Interface edits in a minibinder against MoeB

The target was the molybdopterin biosynthesis protein MoeB from Alienimonas.

Target sequence: MTPALVLLALVPMPAPPAADTPTPRGHTTAEPAQIAVWVNAGTATLVDVRETDEWEDGHLRAATLVPLSELGAKTNDPAWVADLKRRVPTDRPVYTHCKSGGRCVMAAEPLRELGYDVRPMKEGYVDLLAAGYERDEN

Starting binder sequence: QEELEELIEEVKEEFEENTLDPVLEAEDEEEIELMIEFFLAYMSRKNPKAEKVSDELKEELKEKVKEKKR

Predicted starting complex, target first:
Amino acid sequence: MTPALVLLALVPMPAPPAADTPTPRGHTTAEPAQIAVWVNAGTATLVDVRETDEWEDGHLRAATLVPLSELGAKTNDPAWVADLKRRVPTDRPVYTHCKSGGRCVMAAEPLRELGYDVRPMKEGYVDLLAAGYERDEN
Amino acid sequence: QEELEELIEEVKEEFEENTLDPVLEAEDEEEIELMIEFFLAYMSRKNPKAEKVSDELKEELKEKVKEKKR
Repeated sequence: MTPALVLLALVPMPAPPAADTPTPRGHTTAEPAQIAVWVNAGTATLVDVRETDEWEDGHLRAATLVPLSELGAKTNDPAWVADLKRRVPTDRPVYTHCKSGGRCVMAAEPLRELGYDVRPMKEGYVDLLAAGYERDEN
Repeated sequence: QEELEELIEEVKEEFEENTLDPVLEAEDEEEIELMIEFFLAYMSRKNPKAEKVSDELKEELKEKVKEKKR
């Protein structure tokens, strides 16, 4: 009697595609629910590029704050860049969101100069809440 | 004088070519202002002389966005 061979296959973590297929305006075509799966799996990073006061009024639990104003002013400061790379790993795609989809596209240029694979989302904070993303309660 | 005017025009052209489209998608004036401030801060890091004209350019770029959104 041959024992059933159970293949202990490593189930790969769900991961974003290697290449994005952005719209002409520069937004990813990936769906918010799928992006949430990748962020939750640790194969993508969600970055909120709104300002600190907007973040303090309410933000997504899964997001890391990188304000657009700091991306405009501080990318030539090595200490700031080192801190960013500790909080936002360079080895996976970065999905950016903001209020309405415009700022996250603008944030892409300085982030790409720092080596990130940036995929701006057209959905803003309120749209992502409506899509089932969780607000940080604390 | 003449160098500053050339710089102003160069910055305005850069805004129109690379930044205006995402700014036009913004829903309110506060967001537009933040985006223009980002653009000007970013340009000033690339060309420090641009800082000297940032306040004047800010108002001109805001007006240009309003004209395009009509």

All structures and binding effects described here were predicted by computation, and none was measured in an experiment.

1. The first mutant made Pro22Ser and Arg45Tyr in the starting binder, which served as the parent (the best design so far). Pro22, in helix 1, rested on target Gly102, Val105 and Met106; Arg45, in helix 2, hydrogen-bonded to target Thr75. With these edits, the target was predicted to be held about equally tightly, and the parent was kept. Ser22 hydrogen-bonded to target Arg25 and Tyr45 lay against target Asn76, perhaps offsetting the contacts given up.

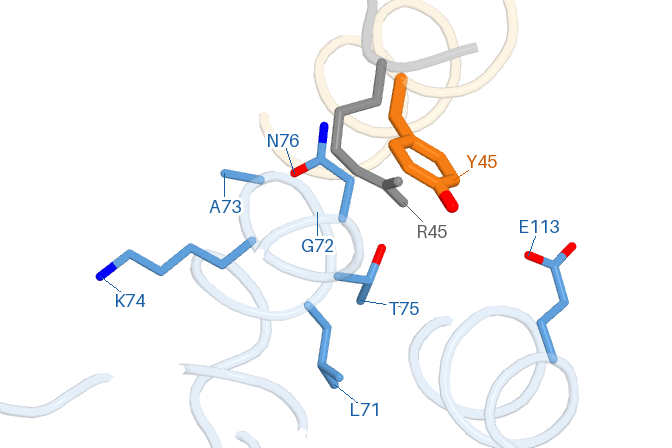
Arg45Tyr near target Thr75 and Asn76, with the old side chain in gray, the new one in orange and target residues in blue. Throughout, dashed lines are the polar contacts of just the one model drawn; the discussion ignores those that don't recur across predictions.

2. Leu34Ser and Met35Phe altered neighbors in helix 2. Leu34 touched target Glu51, and Met35 lay across target Gly102, Arg103 and Met106. Predicted binding was greatly weakened relative to the parent. No reliable bound arrangement emerged, so the contacts could not explain the loss.

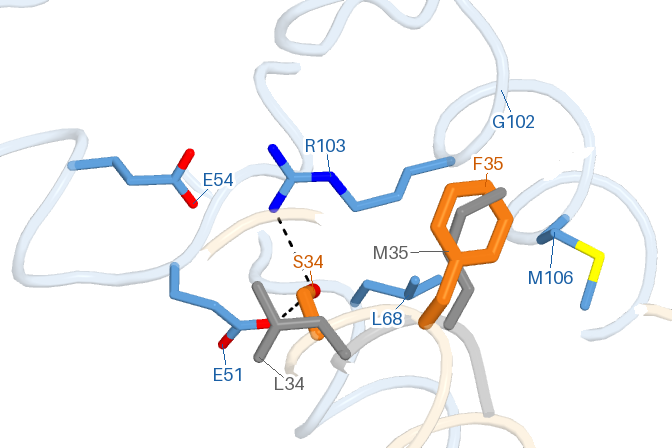
Leu34Ser and Met35Phe near target Glu51, Gly102, Arg103 and Met106.

3. Met35Phe was next paired with Tyr42Met. Met35 covered the patch around target Met106, while Tyr42, also in helix 2, touched target Gly72, Glu109 and Pro110 and hydrogen-bonded to Glu113. The edits were predicted to leave the binder gripping less tightly. Phe35 missed target Met106, and Met42 lost target Gly72 and the hydrogen bond. A rigid ring may have fitted poorly at 35, and methionine offered the target's glutamates no polar partner.

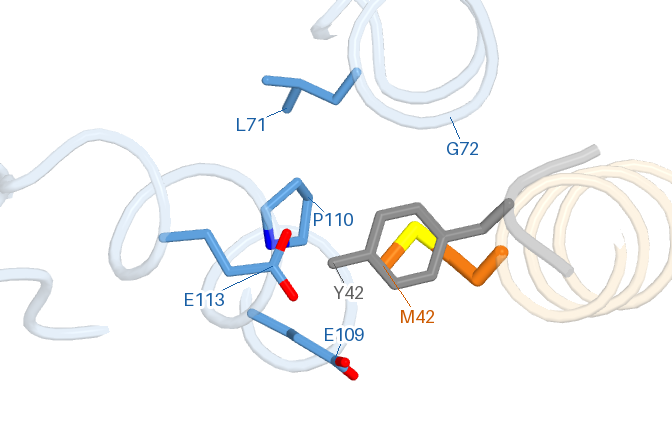
Tyr42Met near target Gly72, Glu109, Pro110 and Glu113.

4. This mutant carried Asp21Gln and Phe38Leu. Asp21, in helix 1, made a backbone hydrogen bond with target Arg25; Phe38, in helix 2, nestled among target Leu68, Leu71, Gly72, Met106 and Pro110. The mutant was a weaker predicted binder than the parent. Gln21 merely rested against target Arg25, and Leu38 reached only target Leu68 and Ser69. Leucine was probably too small to span this nonpolar pocket.

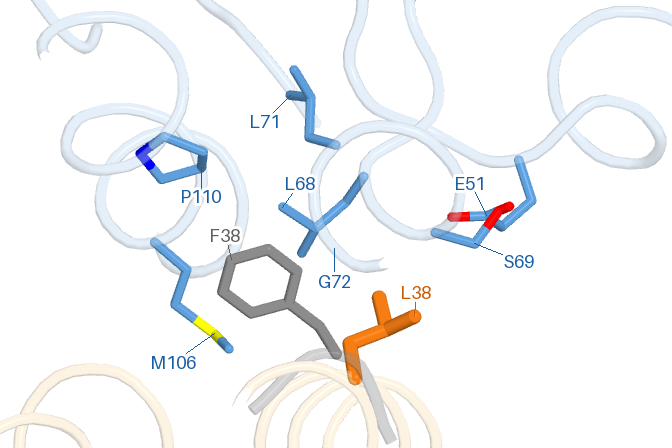
Phe38Leu near target Leu68, Ser69, Leu71, Met106 and Pro110.

5. Thr19Ile and Leu34Phe replaced a helix 1 residue touching target Met106 and the leucine beside target Glu51. The target was expected to find this mutant a much looser partner. The binder could not be placed with confidence, leaving the cause unresolved.

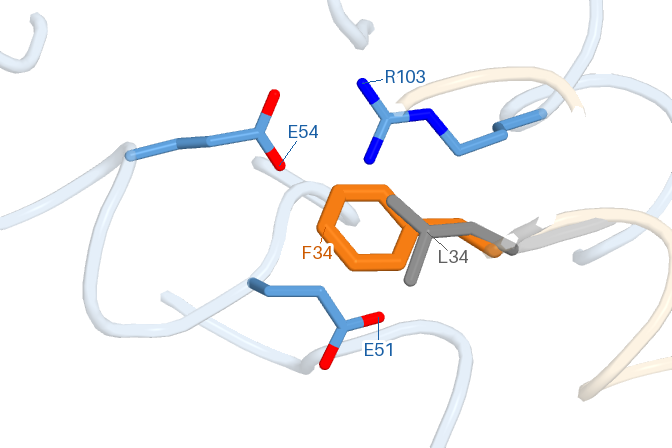
Leu34Phe near target Glu51, Glu54 and Arg103.

6. Asp28Ser and Arg45Phe came next. Asp28, in the loop between helices 1 and 2, formed a salt bridge with target Lys99, and Arg45 bonded to target Thr75. With these edits, the target was predicted to be held more weakly. Ser28 only grazed target Lys99, and Phe45 leaned on target Thr75 and Asn76. Since an aromatic residue at 45 had been tolerated in mutant 1, the missing salt bridge was a plausible cause.

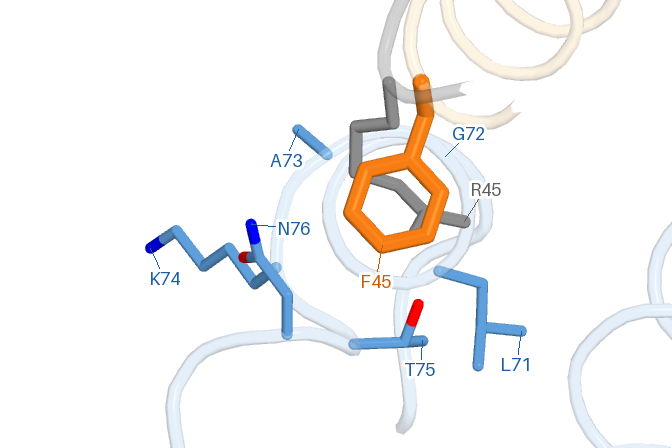
Arg45Phe near target Thr75 and Asn76.

7. Tyr42Arg was tested alone, replacing the ring that touched target Gly72, Glu109 and Pro110 and bonded to Glu113. Predicted binding improved, and this mutant became the parent. Arg42 kept contact with target Gly72 and Pro110, hydrogen-bonded to Thr75, and formed salt bridges with Glu109 and Glu113. Its long stem apparently preserved the packing while delivering a positive charge to an acidic patch.

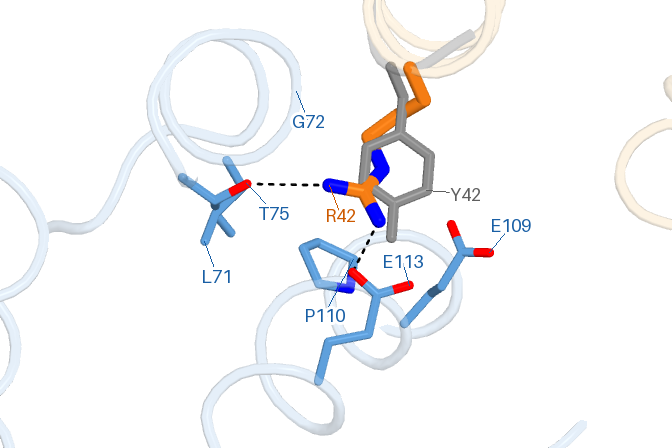
Tyr42Arg near target Thr75, Glu109, Pro110 and Glu113.

8. Asp28Asn and Glu31Ile each removed a negative charge. Asp28 paired with target Lys99; Glu31, in helix 2, hydrogen-bonded to target Ser100 and formed a salt bridge with Arg103. The edits were predicted to leave the binder less tightly attached. Asn28 made no lasting contact, and Ile31 simply lay against target Arg103. Binder Glu27 picked up a salt bridge to that arginine, but this seemingly did not compensate for the lost charge pairs.

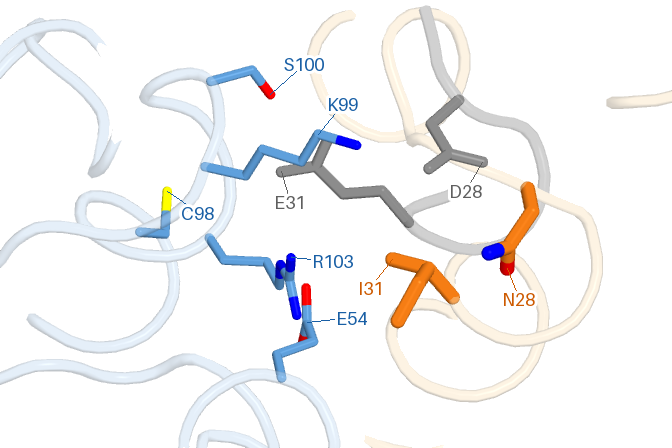
Asp28Asn and Glu31Ile near target Lys99, Ser100 and Arg103.

9. Glu31Trp and Leu34Phe put aromatic rings in place of the glutamate bound to target Ser100 and Arg103 and the leucine beside target Glu51. The mutant was a far weaker predicted binder than the parent. Its placement was too uncertain to yield contacts, although tryptophan could not have supplied the original salt bridge.

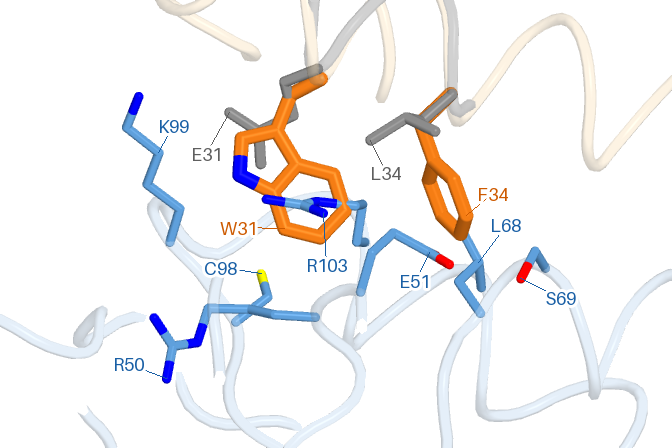
Glu31Trp and Leu34Phe near target Glu51, Lys99 and Arg103, with the mutant laid onto the parent's pose.

10. Phe38Met was combined with Ala41Phe. Phe38 filled the nonpolar pocket, and Ala41, a helical turn away, sat against target Gly72. The target was expected to find this mutant a looser partner. Met38 lost target Leu71, Phe41 added target Ala73, and binder Arg42 lost target Gly72 and Thr75. Poorer pocket filling or crowding at 41 could each have contributed.

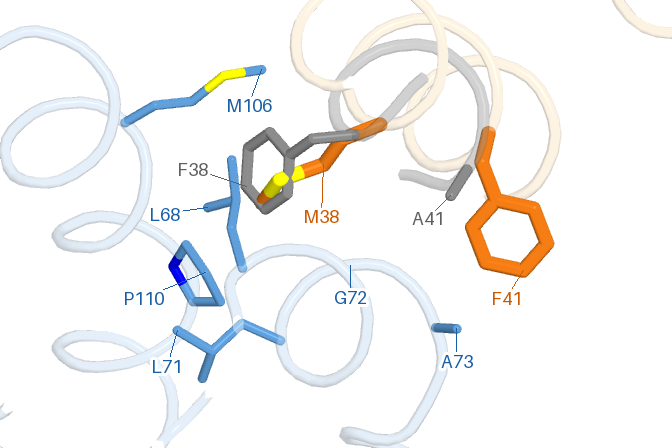
Phe38Met and Ala41Phe near target Leu68, Leu71, Gly72 and Ala73.

11. Leu34Tyr and Ala41Tyr enlarged the residues touching target Glu51 and Gly72, respectively. With these edits, the target was predicted to be held more weakly. Both tyrosines kept those contacts and Tyr34 added target Arg103, so a ring could be accommodated at 34. Binder Arg42 again lost target Gly72 and Thr75, suggesting that bulk at 41 disturbed its neighbor.

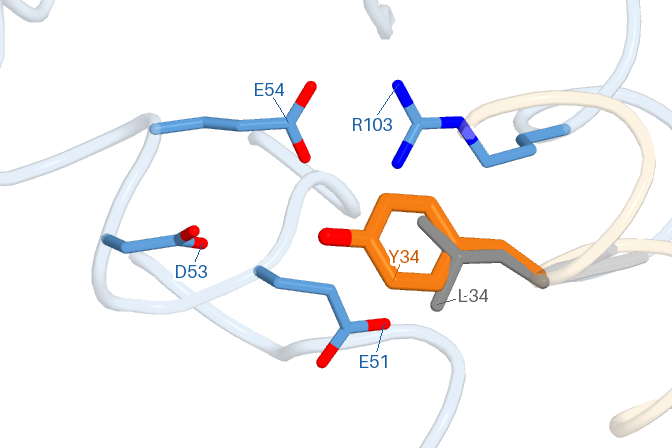
Leu34Tyr near target Glu51, Asp53, Glu54 and Arg103.

12. Glu31Pro and Leu34Phe replaced the partner of target Ser100 and Arg103 and the leucine next to target Glu51. Predicted binding was greatly weakened relative to the parent. As with every Leu34Phe mutant so far, no dependable complex was obtained. Proline removed a charge and may have strained helix 2, but its effect was not isolated.

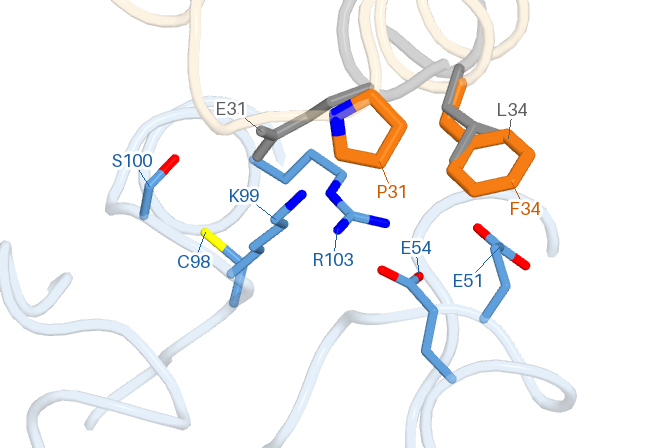
Glu31Pro and Leu34Phe near target Glu51, Ser100 and Arg103.

13. This mutant carried Phe15Met and Arg45Gln. Phe15, in helix 1, had no persistent target contact; Arg45 bonded to target Thr75 and, in this parent, touched Asn76. The edits were predicted to leave the binder gripping more tightly, and both were carried forward. Gln45 hydrogen-bonded to target Thr75 and the Gly72 backbone and touched Ala73, which suggested a good fit for a neutral amide. Met15 made no steady contact, but an indirect role remained possible: binder Leu24 now met target Arg25, and binder Glu25 reached target His27 and Ser100.

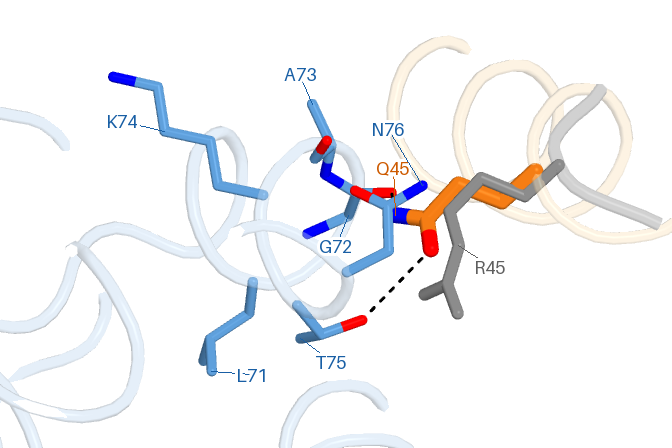
Arg45Gln near target Gly72, Ala73, Thr75 and Asn76.

14. Glu30Asp and Glu31Asp shortened adjacent acids in helix 2. Glu30 lay near the like-charged target Asp53, while Glu31 touched target Lys99 and bonded to Ser100 and Arg103. The mutant was a weaker predicted binder than the parent. Asp30 had no steady contact, and Asp31 kept both bonds but lost target Lys99. The recently gained contacts of binder Leu24 and Glu25 also disappeared, hinting that length mattered at 31 as well as charge.

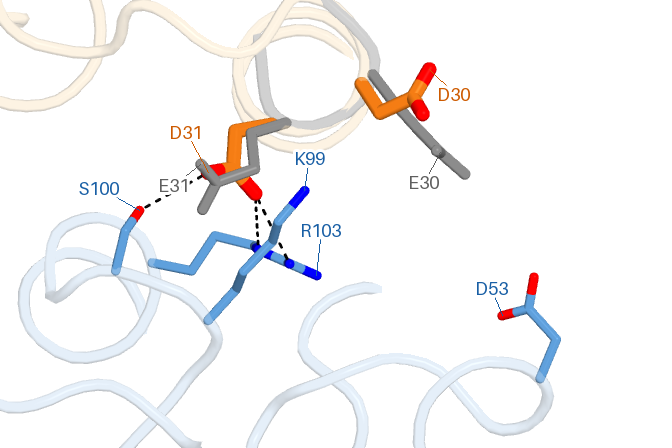
Glu30Asp and Glu31Asp near target Asp53, Lys99, Ser100 and Arg103.

15. Glu31Asp was then paired with Phe38Tyr, altering the acid at target Lys99, Ser100 and Arg103 and the ring in the nonpolar pocket. The target was expected to find this mutant a much looser partner. Asp31 behaved as before, while Tyr38 hydrogen-bonded to target Glu109 but lost Leu71. The larger drop than in mutant 14 suggested that the pocket accepted a hydroxyl poorly, despite the new bond.

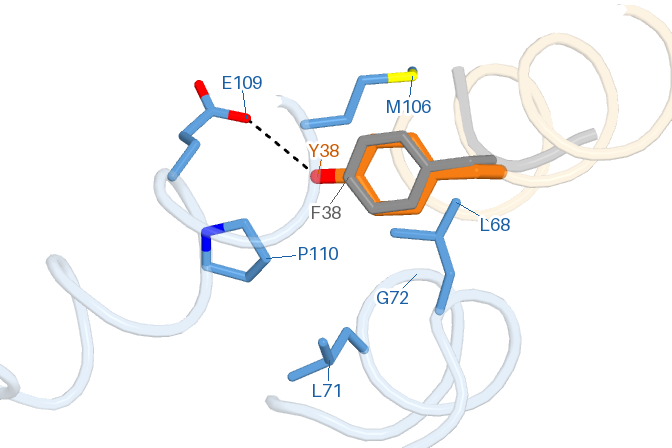
Phe38Tyr near target Leu68, Leu71, Met106 and Glu109.

16. Glu31Thr and Phe39Met changed the same acid and a helix 2 residue resting on target Met106. With these edits, the target was predicted to be held far more weakly. Met39 preserved its contact, whereas Thr31 only touched target Arg103. The lost salt bridge and hydrogen bond were the likelier cause, though the edits were not separated.

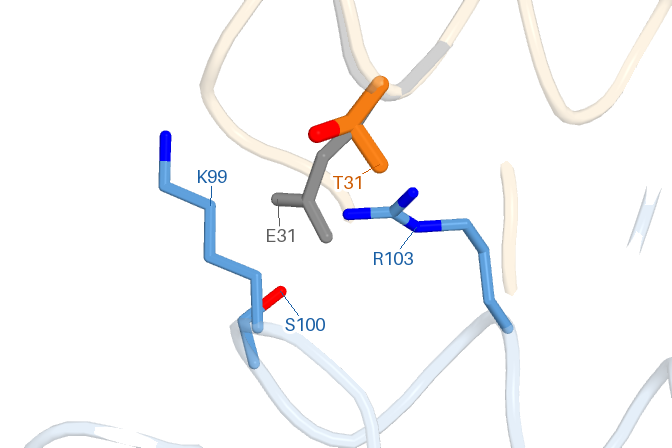
Glu31Thr near target Lys99, Ser100 and Arg103.

17. Arg42Thr and Gln45Thr replaced the arginine paired with target Glu109 and Glu113 and the glutamine bonded to target Gly72 and Thr75. Predicted binding was greatly weakened relative to the parent. Thr42 scarcely reached target Gly72, Thr45 just brushed target Asn76, and binder Lys46 lost its salt bridge to target Glu109. Threonine was probably too short to maintain this polar network.

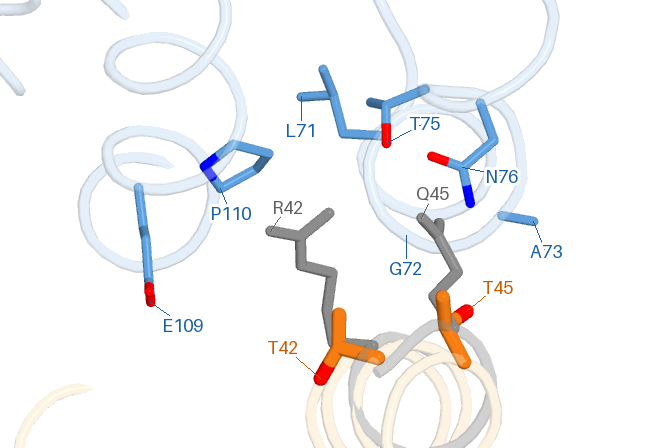
Arg42Thr and Gln45Thr near target Gly72, Thr75, Asn76 and Glu109.

18. Thr19Phe and Asp21Glu altered helix 1 residues that had no steady target contact in this parent. The edits were predicted to leave the binder gripping more tightly, and both were retained. Phe19 only grazed target Met106, and Glu21 made no lasting contact. Binder Phe39 lost target Met106, and binder Glu14 came near the like-charged target Glu109. These contacts did not explain the gain.

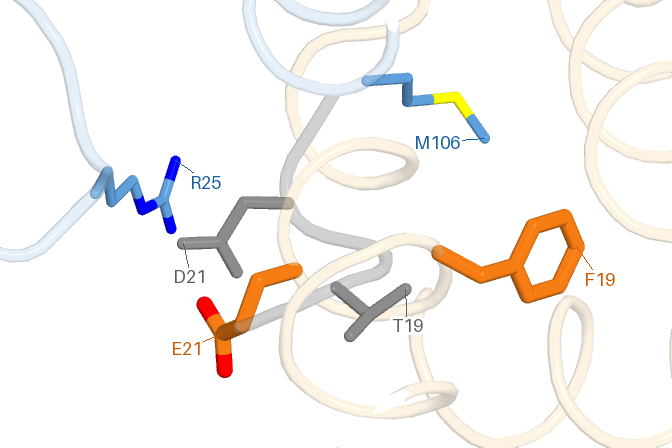
Thr19Phe and Asp21Glu near target Arg25 and Met106, with the parent laid onto the mutant's pose.

Mutant 18 was the best design overall, carrying Phe15Met, Thr19Phe, Asp21Glu, Tyr42Arg and Arg45Gln. It was predicted to bind far better than the starting binder, with a confidently modelled interface.

Final binder sequence: QEELEELIEEVKEEMEENFLEPVLEAEDEEEIELMIEFFLARMSQKNPKAEKVSDELKEELKEKVKEKKR

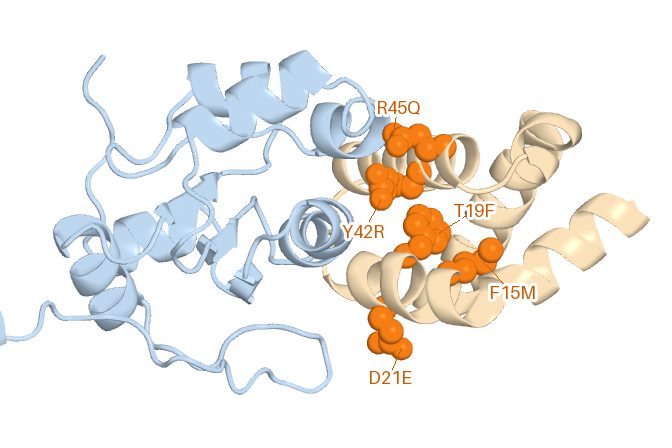
The final complex, with the target in pale blue, the binder in pale orange and side chains that differ from the start as orange spheres.

The predictions favored a binder whose helix 2 presented a nonpolar center flanked by opposite charges. At the center, they favored Phe38 in the pocket lined by target Leu68, Leu71, Gly72, Met106 and Pro110; leucine, methionine and tyrosine all lost target Leu71. Around it, they favored flexible Met35 over target Gly102, Arg103 and Met106, medium-sized Leu34 beside target Glu51, and small Ala41 against target Gly72.

On one flank, target Lys99, Ser100 and Arg103 were best served by binder Asp28 and full-length Glu31. On the other, target Glu109 and Glu113 favored a long, positive side chain at 42, supported by binder Lys46, while Gln45 supplied hydrogen bonds to target Gly72 and Thr75. In helix 1, Pro22 covered target Gly102 and Met106 and Glu25 paired with target Arg25; Met15, Phe19 and Glu21 accompanied gains without a clear direct role.

The predictions argued against neutralizing binder positions 28 or 31, shortening 31, 42 or 45, replacing Phe38, and placing rings at 34, 35 or 41. Only Tyr42Arg was tested alone, so the other preferences were inferred from paired edits.